# Nanobody design against Entamoeba histolytica calmodulin

Target calmodulin sequence: MTEEELRQVFDIFAFEGTDYITTVSLKRVMTTLGEKLTNEEINAMIKEADTDKDGKISFEEFKRVVTSE

Starting nanobody, numbered sequentially rather than by an antibody scheme: EVQLVESGGGLVQTGGSLRLSCTASGSLFAFYPMGWYRQVPGTQYELVAGIPFLDYKKYEDSVKGRFTISRDNAKNTLYLQMNSLKPEDTGMYYCAGTDVLTGKSSWGQGTQVTVSS

Folding the sequences together gives this model.
Amino acid sequence: MTEEELRQVFDIFAFEGTDYITTVSLKRVMTTLGEKLTNEEINAMIKEADTDKDGKISFEEFKRVVTSE
Amino acid sequence: EVQLVESGGGLVQTGGSLRLSCTASGSLFAFYPMGWYRQVPGTQYELVAGIPFLDYKKYEDSVKGRFTISRDNAKNTLYLQMNSLKPEDTGMYYCAGTDVLTGKSSWGQGTQVTVSS
């Protein structure tokens, strides 16, 4: 998987004008993809990827989770 | 367009185990919301287990502790390990995923799981 592919996908999920995936942007994108997720589930998704505990997912955190699988 | 191929269904006795596999074609598999759905004859489809985002896993209450969903991004394969099977788990099991670039969903043809008493 290339860094260009990682950036392309990250930008789909990121909140517009930021370099972060937030609960707002994640829920919006997941709803568009047809996933019916509760606010609790969305918060849990962010929490699992958010290693520096700032409540959002940076590109570096995103890349780490994807490449560790 | 993603193509999904399920395997691993069959006939098993109560208390037994099966492992379902779903192989996906294409790139970016690691980002696809994926899940296993089942249909018992005469009922609606229900989500059994899913991976909607990255490593986050969700399960139907009736299978928690017995079923484990996982995926191997190197092999583009989604798994469902089913342990402690019960007759009520009998049904057709489908793998489904959504391409994050196009927004299009794809479903496999299904694999039959039959649990005898």

All structures and effects described here are computed predictions, not measurements.

## Ala30→Pro

The predicted consequence of Ala30→Pro for complex formation is negligible. In the binder's CDR1 loop, alanine only grazes target Met1 and Val66, while proline rests against Met1. That closer contact brings no evident benefit, and the starting design remains the template for further mutations.

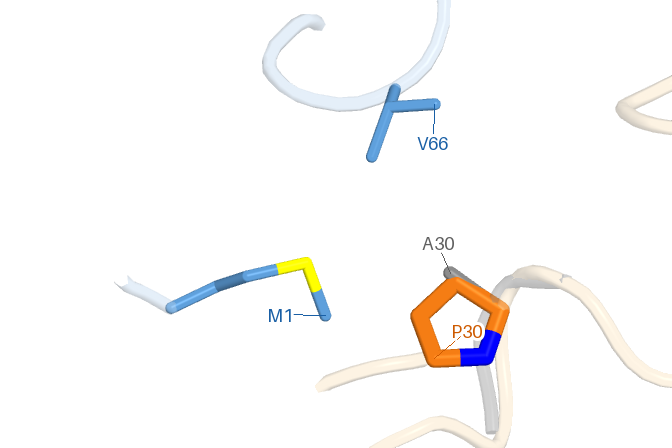
Binder Ala30→Pro, with the old side chain in gray, the new one in orange, and target Met1 and Val66 in blue. In every panel, a dashed line is a polar contact in that particular model; the description keeps to bonds found in a majority of the models.

## Phe31→Tyr/Pro52→Ile/Tyr56→Leu

This variant is predicted to bind less strongly. In the template, CDR1 Phe31 contacts target Met1, Leu6, Val9, Phe62 and Val66. In CDR2, Pro52 meets target Leu37 and Met45, and Tyr56 lies along target Glu41, Ala44 and Met45. The variant cannot be placed reliably, so its contacts are unknown and no single mutation can be blamed.

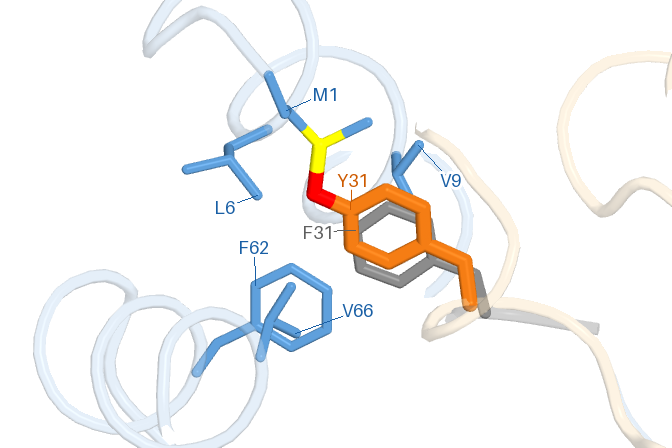
Binder Phe31→Tyr with target Met1, Leu6, Val9, Phe62 and Val66.

## Phe31→Val/Asp55→Arg

The computed verdict on this pair is stabilizing for binding, and it becomes the template. Binder Val31 keeps target Met1, Val9 and Val66 but no longer reaches Leu6 or Phe62. In CDR2, Asp55 sits near the like charge of target Glu69, whereas Arg55 leans on target Val65 and hydrogen bonds to its backbone and to Ser68. Trading repulsion for hydrogen bonds plausibly helps, although neither mutation is tested alone.

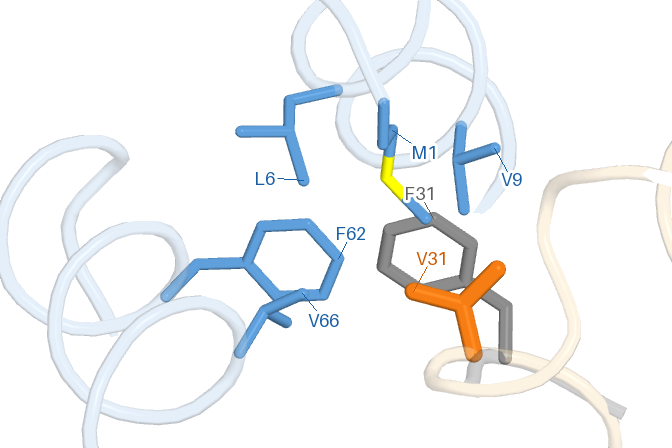
Binder Phe31→Val with target Met1, Leu6, Val9, Phe62 and Val66.

## Val31→Leu/Phe53→Lys/Tyr56→Met

Together, these binder mutations are predicted to weaken binding greatly. The template's Phe53, in CDR2, occupies a hydrophobic pocket formed by target Phe13, Leu26, Met30, Met45 and Ile57, and its Tyr56 covers the adjoining helix. Burying a charged lysine in that pocket would probably be costly, but simultaneous mutations and an uncertain binding geometry leave this an inference.

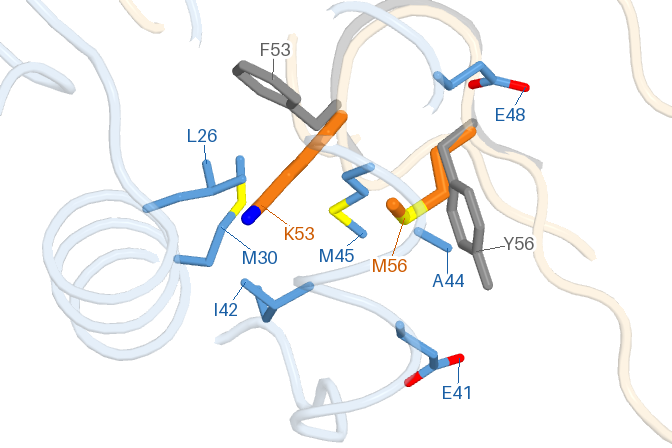
Binder Phe53→Lys/Tyr56→Met, laid onto the template's pose, with target Leu26, Met30, Glu41, Ala44, Met45 and Glu48.

## Ala30→Arg

Ala30→Arg makes no appreciable difference to predicted complex formation. Where alanine scarcely reaches target Met1 and Val66, arginine lies against both and hydrogen bonds to the Val66 backbone. The cost of ordering a long, flexible side chain may offset these contacts. The template keeps Ala30.

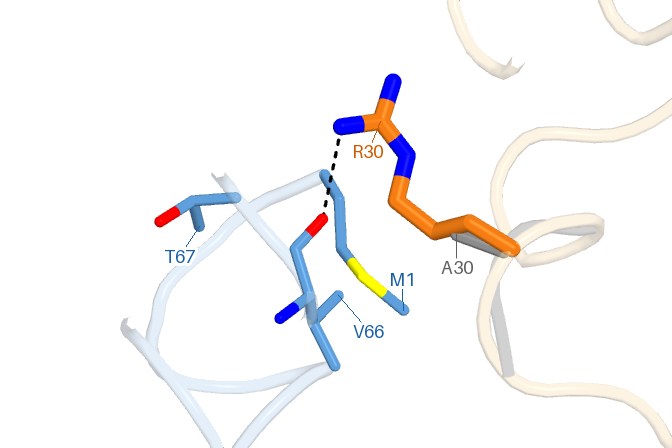
Binder Ala30→Arg with target Met1, Val66 and Thr67.

## Leu28→Val/Val31→His/Leu54→Arg

This variant is expected to bind far less strongly. In the template, Leu28 touches target Met1 and Glu5, Val31 meets target Met1, Val9 and Val66, and Leu54 sits against target Phe62 and Val65. No dependable pose emerges for the variant. Histidine and arginine plausibly suit these nonpolar patches poorly, though the individual effects are unresolved.

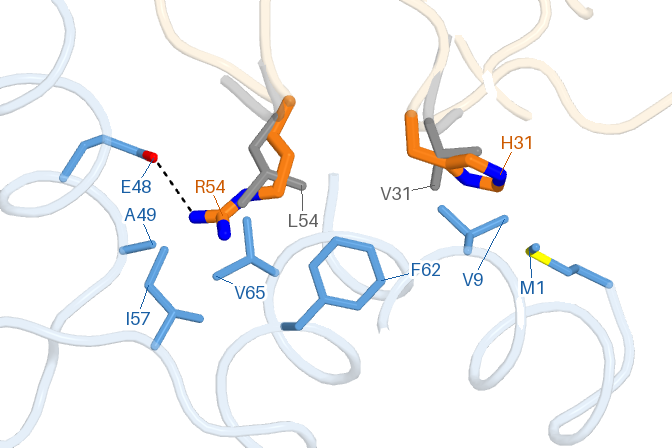
Binder Val31→His/Leu54→Arg with target residues including Met1, Val9, Phe62 and Val65.

## Phe53→Leu

Phe53→Leu is modelled as destabilizing for binding. Leucine retains target Phe13 and Met45 but loses Leu26, Met30 and Ile57, and binder Arg55 loses its hydrogen bond to the target Val65 backbone. Hydrophobicity alone seems insufficient in this pocket, which the larger aromatic ring fills more completely.

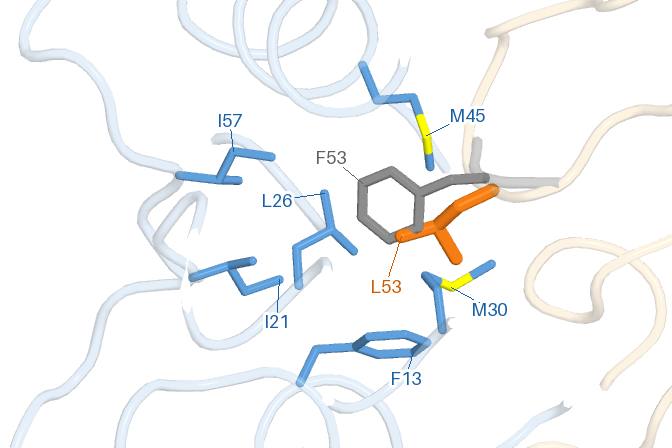
Binder Phe53→Leu with target Phe13, Ile21, Leu26, Met30, Met45 and Ile57.

## Val31→Leu

Val31→Leu in the binder leaves predicted binding about as it is. Leucine adds target Leu6 and Phe62 to the Met1, Val9 and Val66 that valine already touches. This patch appears to accept either aliphatic side chain without rewarding extra reach, so the template keeps Val31. The result also points to the other mutations as the trouble in Val31→Leu/Phe53→Lys/Tyr56→Met.

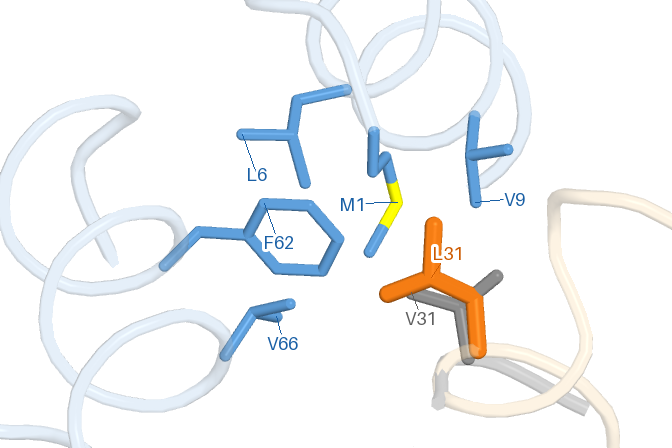
Binder Val31→Leu with target Met1, Leu6, Val9, Phe62 and Val66.

## Val31→Phe/Arg55→Asp/Leu101→Arg

The predicted consequence for complex formation is a loss. Binder Phe31 regains target Leu6 and Phe62, but Asp55 gives up the hydrogen bonds to target Val65 and Ser68 and again lies near Glu69. In CDR3, Leu101 contacts target Gln8, Val9 and Ile12, while arginine keeps only Ile12. Renewed repulsion and reduced CDR3 packing could both contribute.

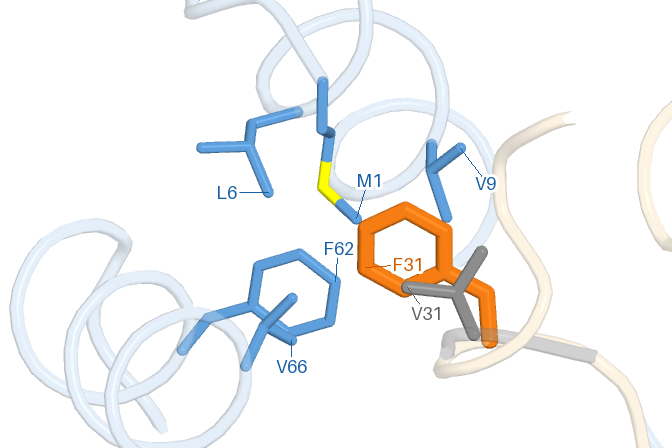
Binder Val31→Phe with target Met1, Leu6, Val9, Phe62 and Val66.

## Phe53→His

The Phe53→His variant is predicted to bind much less strongly. Histidine still touches target Phe13, Leu26 and Met45 but loses Met30 and Ile57. Hydrogen bonds from binder Arg55 to target Val65 and from the binder Tyr56 backbone to target Glu48 also disappear. Since histidine fares worse than leucine, the pocket probably penalizes polarity as well as reduced size.

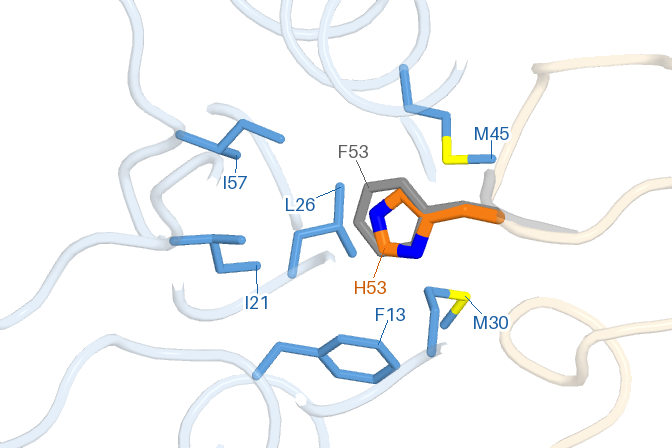
Binder Phe53→His with target Phe13, Ile21, Leu26, Met30, Met45 and Ile57.

## Ser27→Arg/Ala30→Arg/Met34→Leu

The computed verdict on these CDR1 mutations is stabilizing for binding, and all three enter the template. Binder Arg27 forms a salt bridge with target Glu5, which serine only brushes. Binder Arg30 again contacts target Met1 and Val66 and bonds to the Val66 backbone, while position 34 has no persistent target contact before or after. Ala30→Arg alone is neutral, so the gain seems to need at least one of its companions.

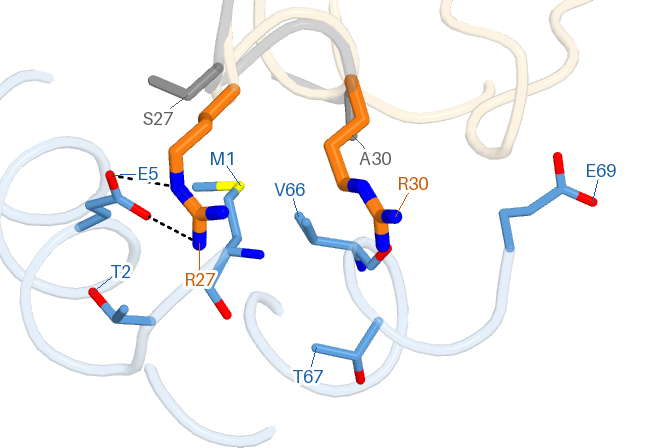
Binder Ser27→Arg/Ala30→Arg with target residues including Met1, Glu5 and Val66.

## Tyr32→Asn

Tyr32→Asn in the binder is predicted to strengthen binding and is carried into the template. Neither side chain at this CDR1 position holds a lasting contact with the target. Elsewhere, binder Arg27 settles against target Glu5 and binder Pro52 against target Glu35, while binder Leu28, Arg30 and Val100 lose target Glu5, Met1 and Leu33, respectively. A change in loop shape is possible, but these contacts do not explain the gain.

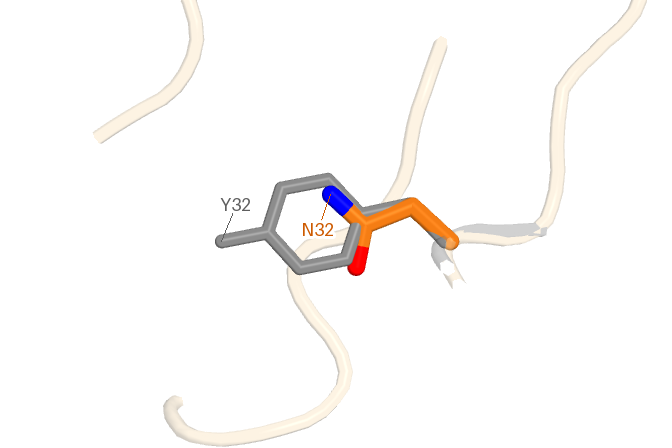
Binder Tyr32→Asn, with no target residue close enough to be drawn.

## Arg27→Ser

Arg27→Ser has essentially no consequence for predicted complex formation. Serine replaces arginine's packing and salt bridge to target Glu5 with a hydrogen bond to the same residue. The salt bridge thus appears dispensable here, which cautions against crediting it for the earlier CDR1 gain. The template keeps Arg27.

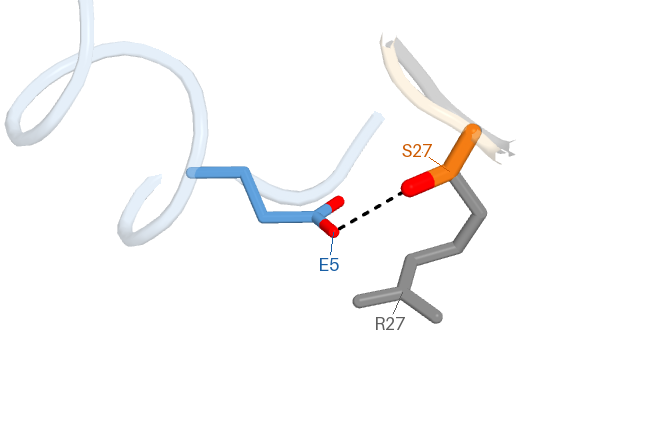
Binder Arg27→Ser with target Glu5.

## Leu54→Tyr/Tyr56→Arg

This variant is expected to bind far less strongly. The template's Leu54 fits against target Phe62 and Val65, and its Tyr56 spans target Glu41, Ala44, Met45 and Glu48. Tyrosine may crowd the first site, and arginine may replace the ring poorly despite the nearby glutamates. Both ideas are tentative because the variant's placement is unreliable.

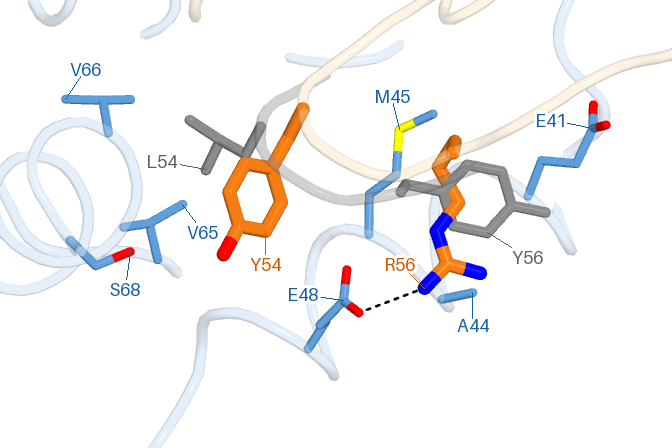
Binder Leu54→Tyr/Tyr56→Arg with target Glu41, Ala44, Met45, Glu48, Val65, Val66 and Ser68.

## Arg27→Ser/Leu54→Ile

This pair is modelled as destabilizing for binding. Binder Ser27 again hydrogen bonds to target Glu5, and Ile54 keeps target Phe62 and Val65 while adding Val66. Because Arg27→Ser alone is neutral, Leu54→Ile is the likely cause. The contacts do not reveal why, although branching closer to the backbone may fit this site less well.

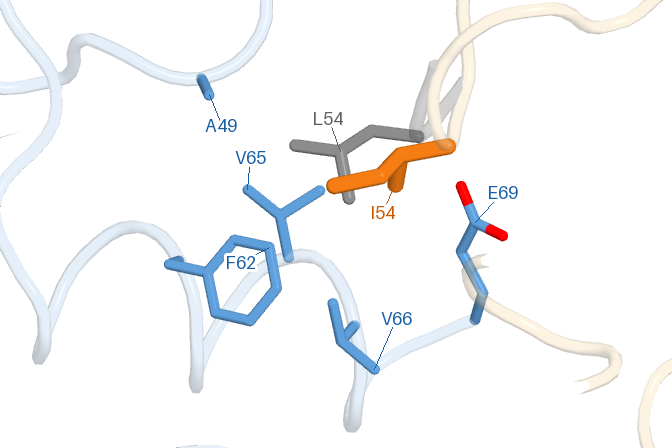
Binder Leu54→Ile with target Ala49, Phe62, Val65, Val66 and Glu69.

## Leu28→Ile/Arg30→Ala/Leu101→Phe

For complex formation, the predicted result of these mutations is a loss. Binder Ile28 adds target Val9 to Met1, and Phe101 extends from target Gln8 to Val9 and Ile12. Binder Ala30, however, gives up the backbone hydrogen bond to target Val66 and hardly reaches that residue. Binder Arg27 and Pro52 also lose their packing against target Glu5 and Glu35. The added hydrophobic contact does not secure a gain, and no one mutation can be singled out.

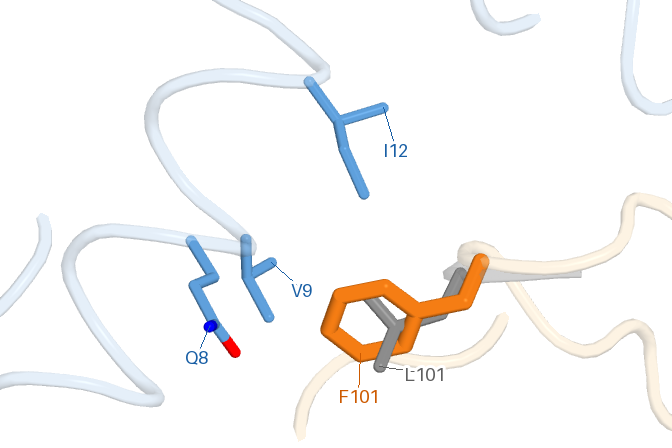
Binder Leu101→Phe with target Gln8, Val9 and Ile12.

## Tyr56→Asn

The Tyr56→Asn variant is predicted to bind much less strongly. Asparagine preserves the backbone hydrogen bond to target Glu48 and the contact with Met45, but loses the packing against Glu41, Ala44 and Glu48. Binder Phe53 also loses target Ile57. The broad tyrosine ring probably matters because it covers this helix, and it may help seat Phe53.

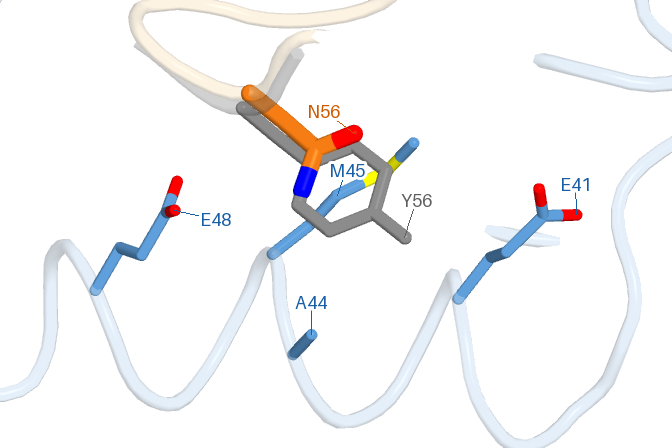
Binder Tyr56→Asn with target Glu41, Ala44, Met45 and Glu48.

## Val31→Thr/Gly103→Ser

The computed verdict on this pair is destabilizing for binding. Binder Thr31 touches target Met1, Val9 and Val66 just as valine does, and CDR3 position 103 only skims target Leu33 either way. Contacts even increase elsewhere, including a salt bridge from binder Arg55 to target Glu69, so they do not account for the loss. A hydroxyl on a nonpolar patch or the loss of glycine's backbone freedom could be responsible.

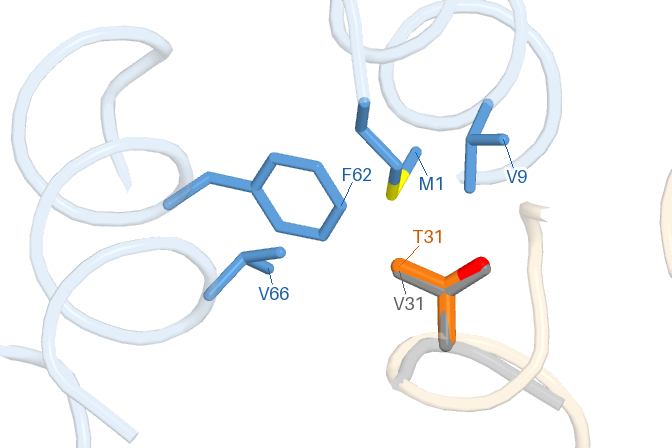
Binder Val31→Thr with target Met1, Val9, Phe62 and Val66.

## Arg30→His/Pro33→Asp

These binder mutations are predicted to weaken binding greatly. Binder His30 loses the packing and hydrogen bond at target Val66 and meets Val9 instead. Binder Asp33 still touches target Glu35, as proline does, but now brings a like charge. CDR1 also rearranges: Phe29 gains target Met1 and Leu6, while binder Leu28 loses target Met1 and binder Val31 loses target Met1 and Val9. Repulsion and a displaced loop are plausible causes, but the mutations' effects cannot be separated.

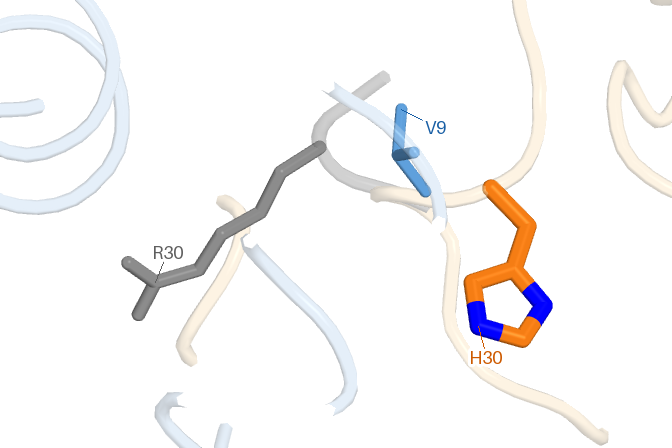
Binder Arg30→His, with the template laid onto the variant's pose, beside target Val9.

## The final design

The best design carries Ser27→Arg/Ala30→Arg/Phe31→Val/Tyr32→Asn/Met34→Leu/Asp55→Arg. It is predicted to bind far better than the starting nanobody, and its interface is modelled with confidence.

Final sequence: EVQLVESGGGLVQTGGSLRLSCTASGRLFRVNPLGWYRQVPGTQYELVAGIPFLRYKKYEDSVKGRFTISRDNAKNTLYLQMNSLKPEDTGMYYCAGTDVLTGKSSWGQGTQVTVSS

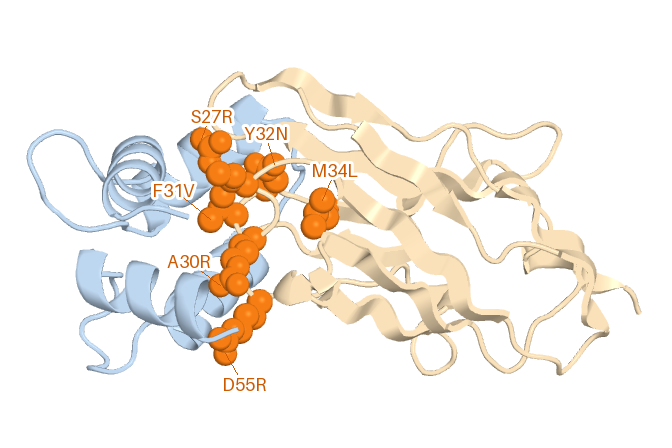
The final complex, with the target in pale blue, the binder in pale orange and the side chains that differ from the start as orange spheres.

## What this target wants from a binder

The predictions favor a closely fitted hydrophobic core in CDR2. The clearest evidence is for binder Phe53, a large nonpolar ring in the pocket of target Phe13, Leu26, Met30, Met45 and Ile57, and for binder Tyr56, a broad ring along the target helix from Glu41 to Glu48. Binder position 54 appears to prefer leucine, even over isoleucine, against target Phe62 and Val65. Position 31 in CDR1 is more tolerant, accepting valine or leucine against target Met1, Val9 and Val66.

Around that core, the favored designs offer polar or positive side chains. Binder Arg55 and Arg30 hydrogen bond to the target's last helix, though neither is shown to help alone, and arginine or serine at binder position 27 serves target Glu5. Binder Lys58 forms a salt bridge with target Glu41, but its contribution is untested. Binder Asn32 is favored over tyrosine despite having no steady target contact.

The predictions argue against smaller or more polar replacements for binder Phe53 and Tyr56. Less directly, since the evidence comes from combined mutations, they disfavor polar residues at binder position 31 and aspartate at positions 33 and 55, near target Glu35 and Glu69. Additional contacts alone are a poor guide, as several variants gain them with no improvement in predicted binding.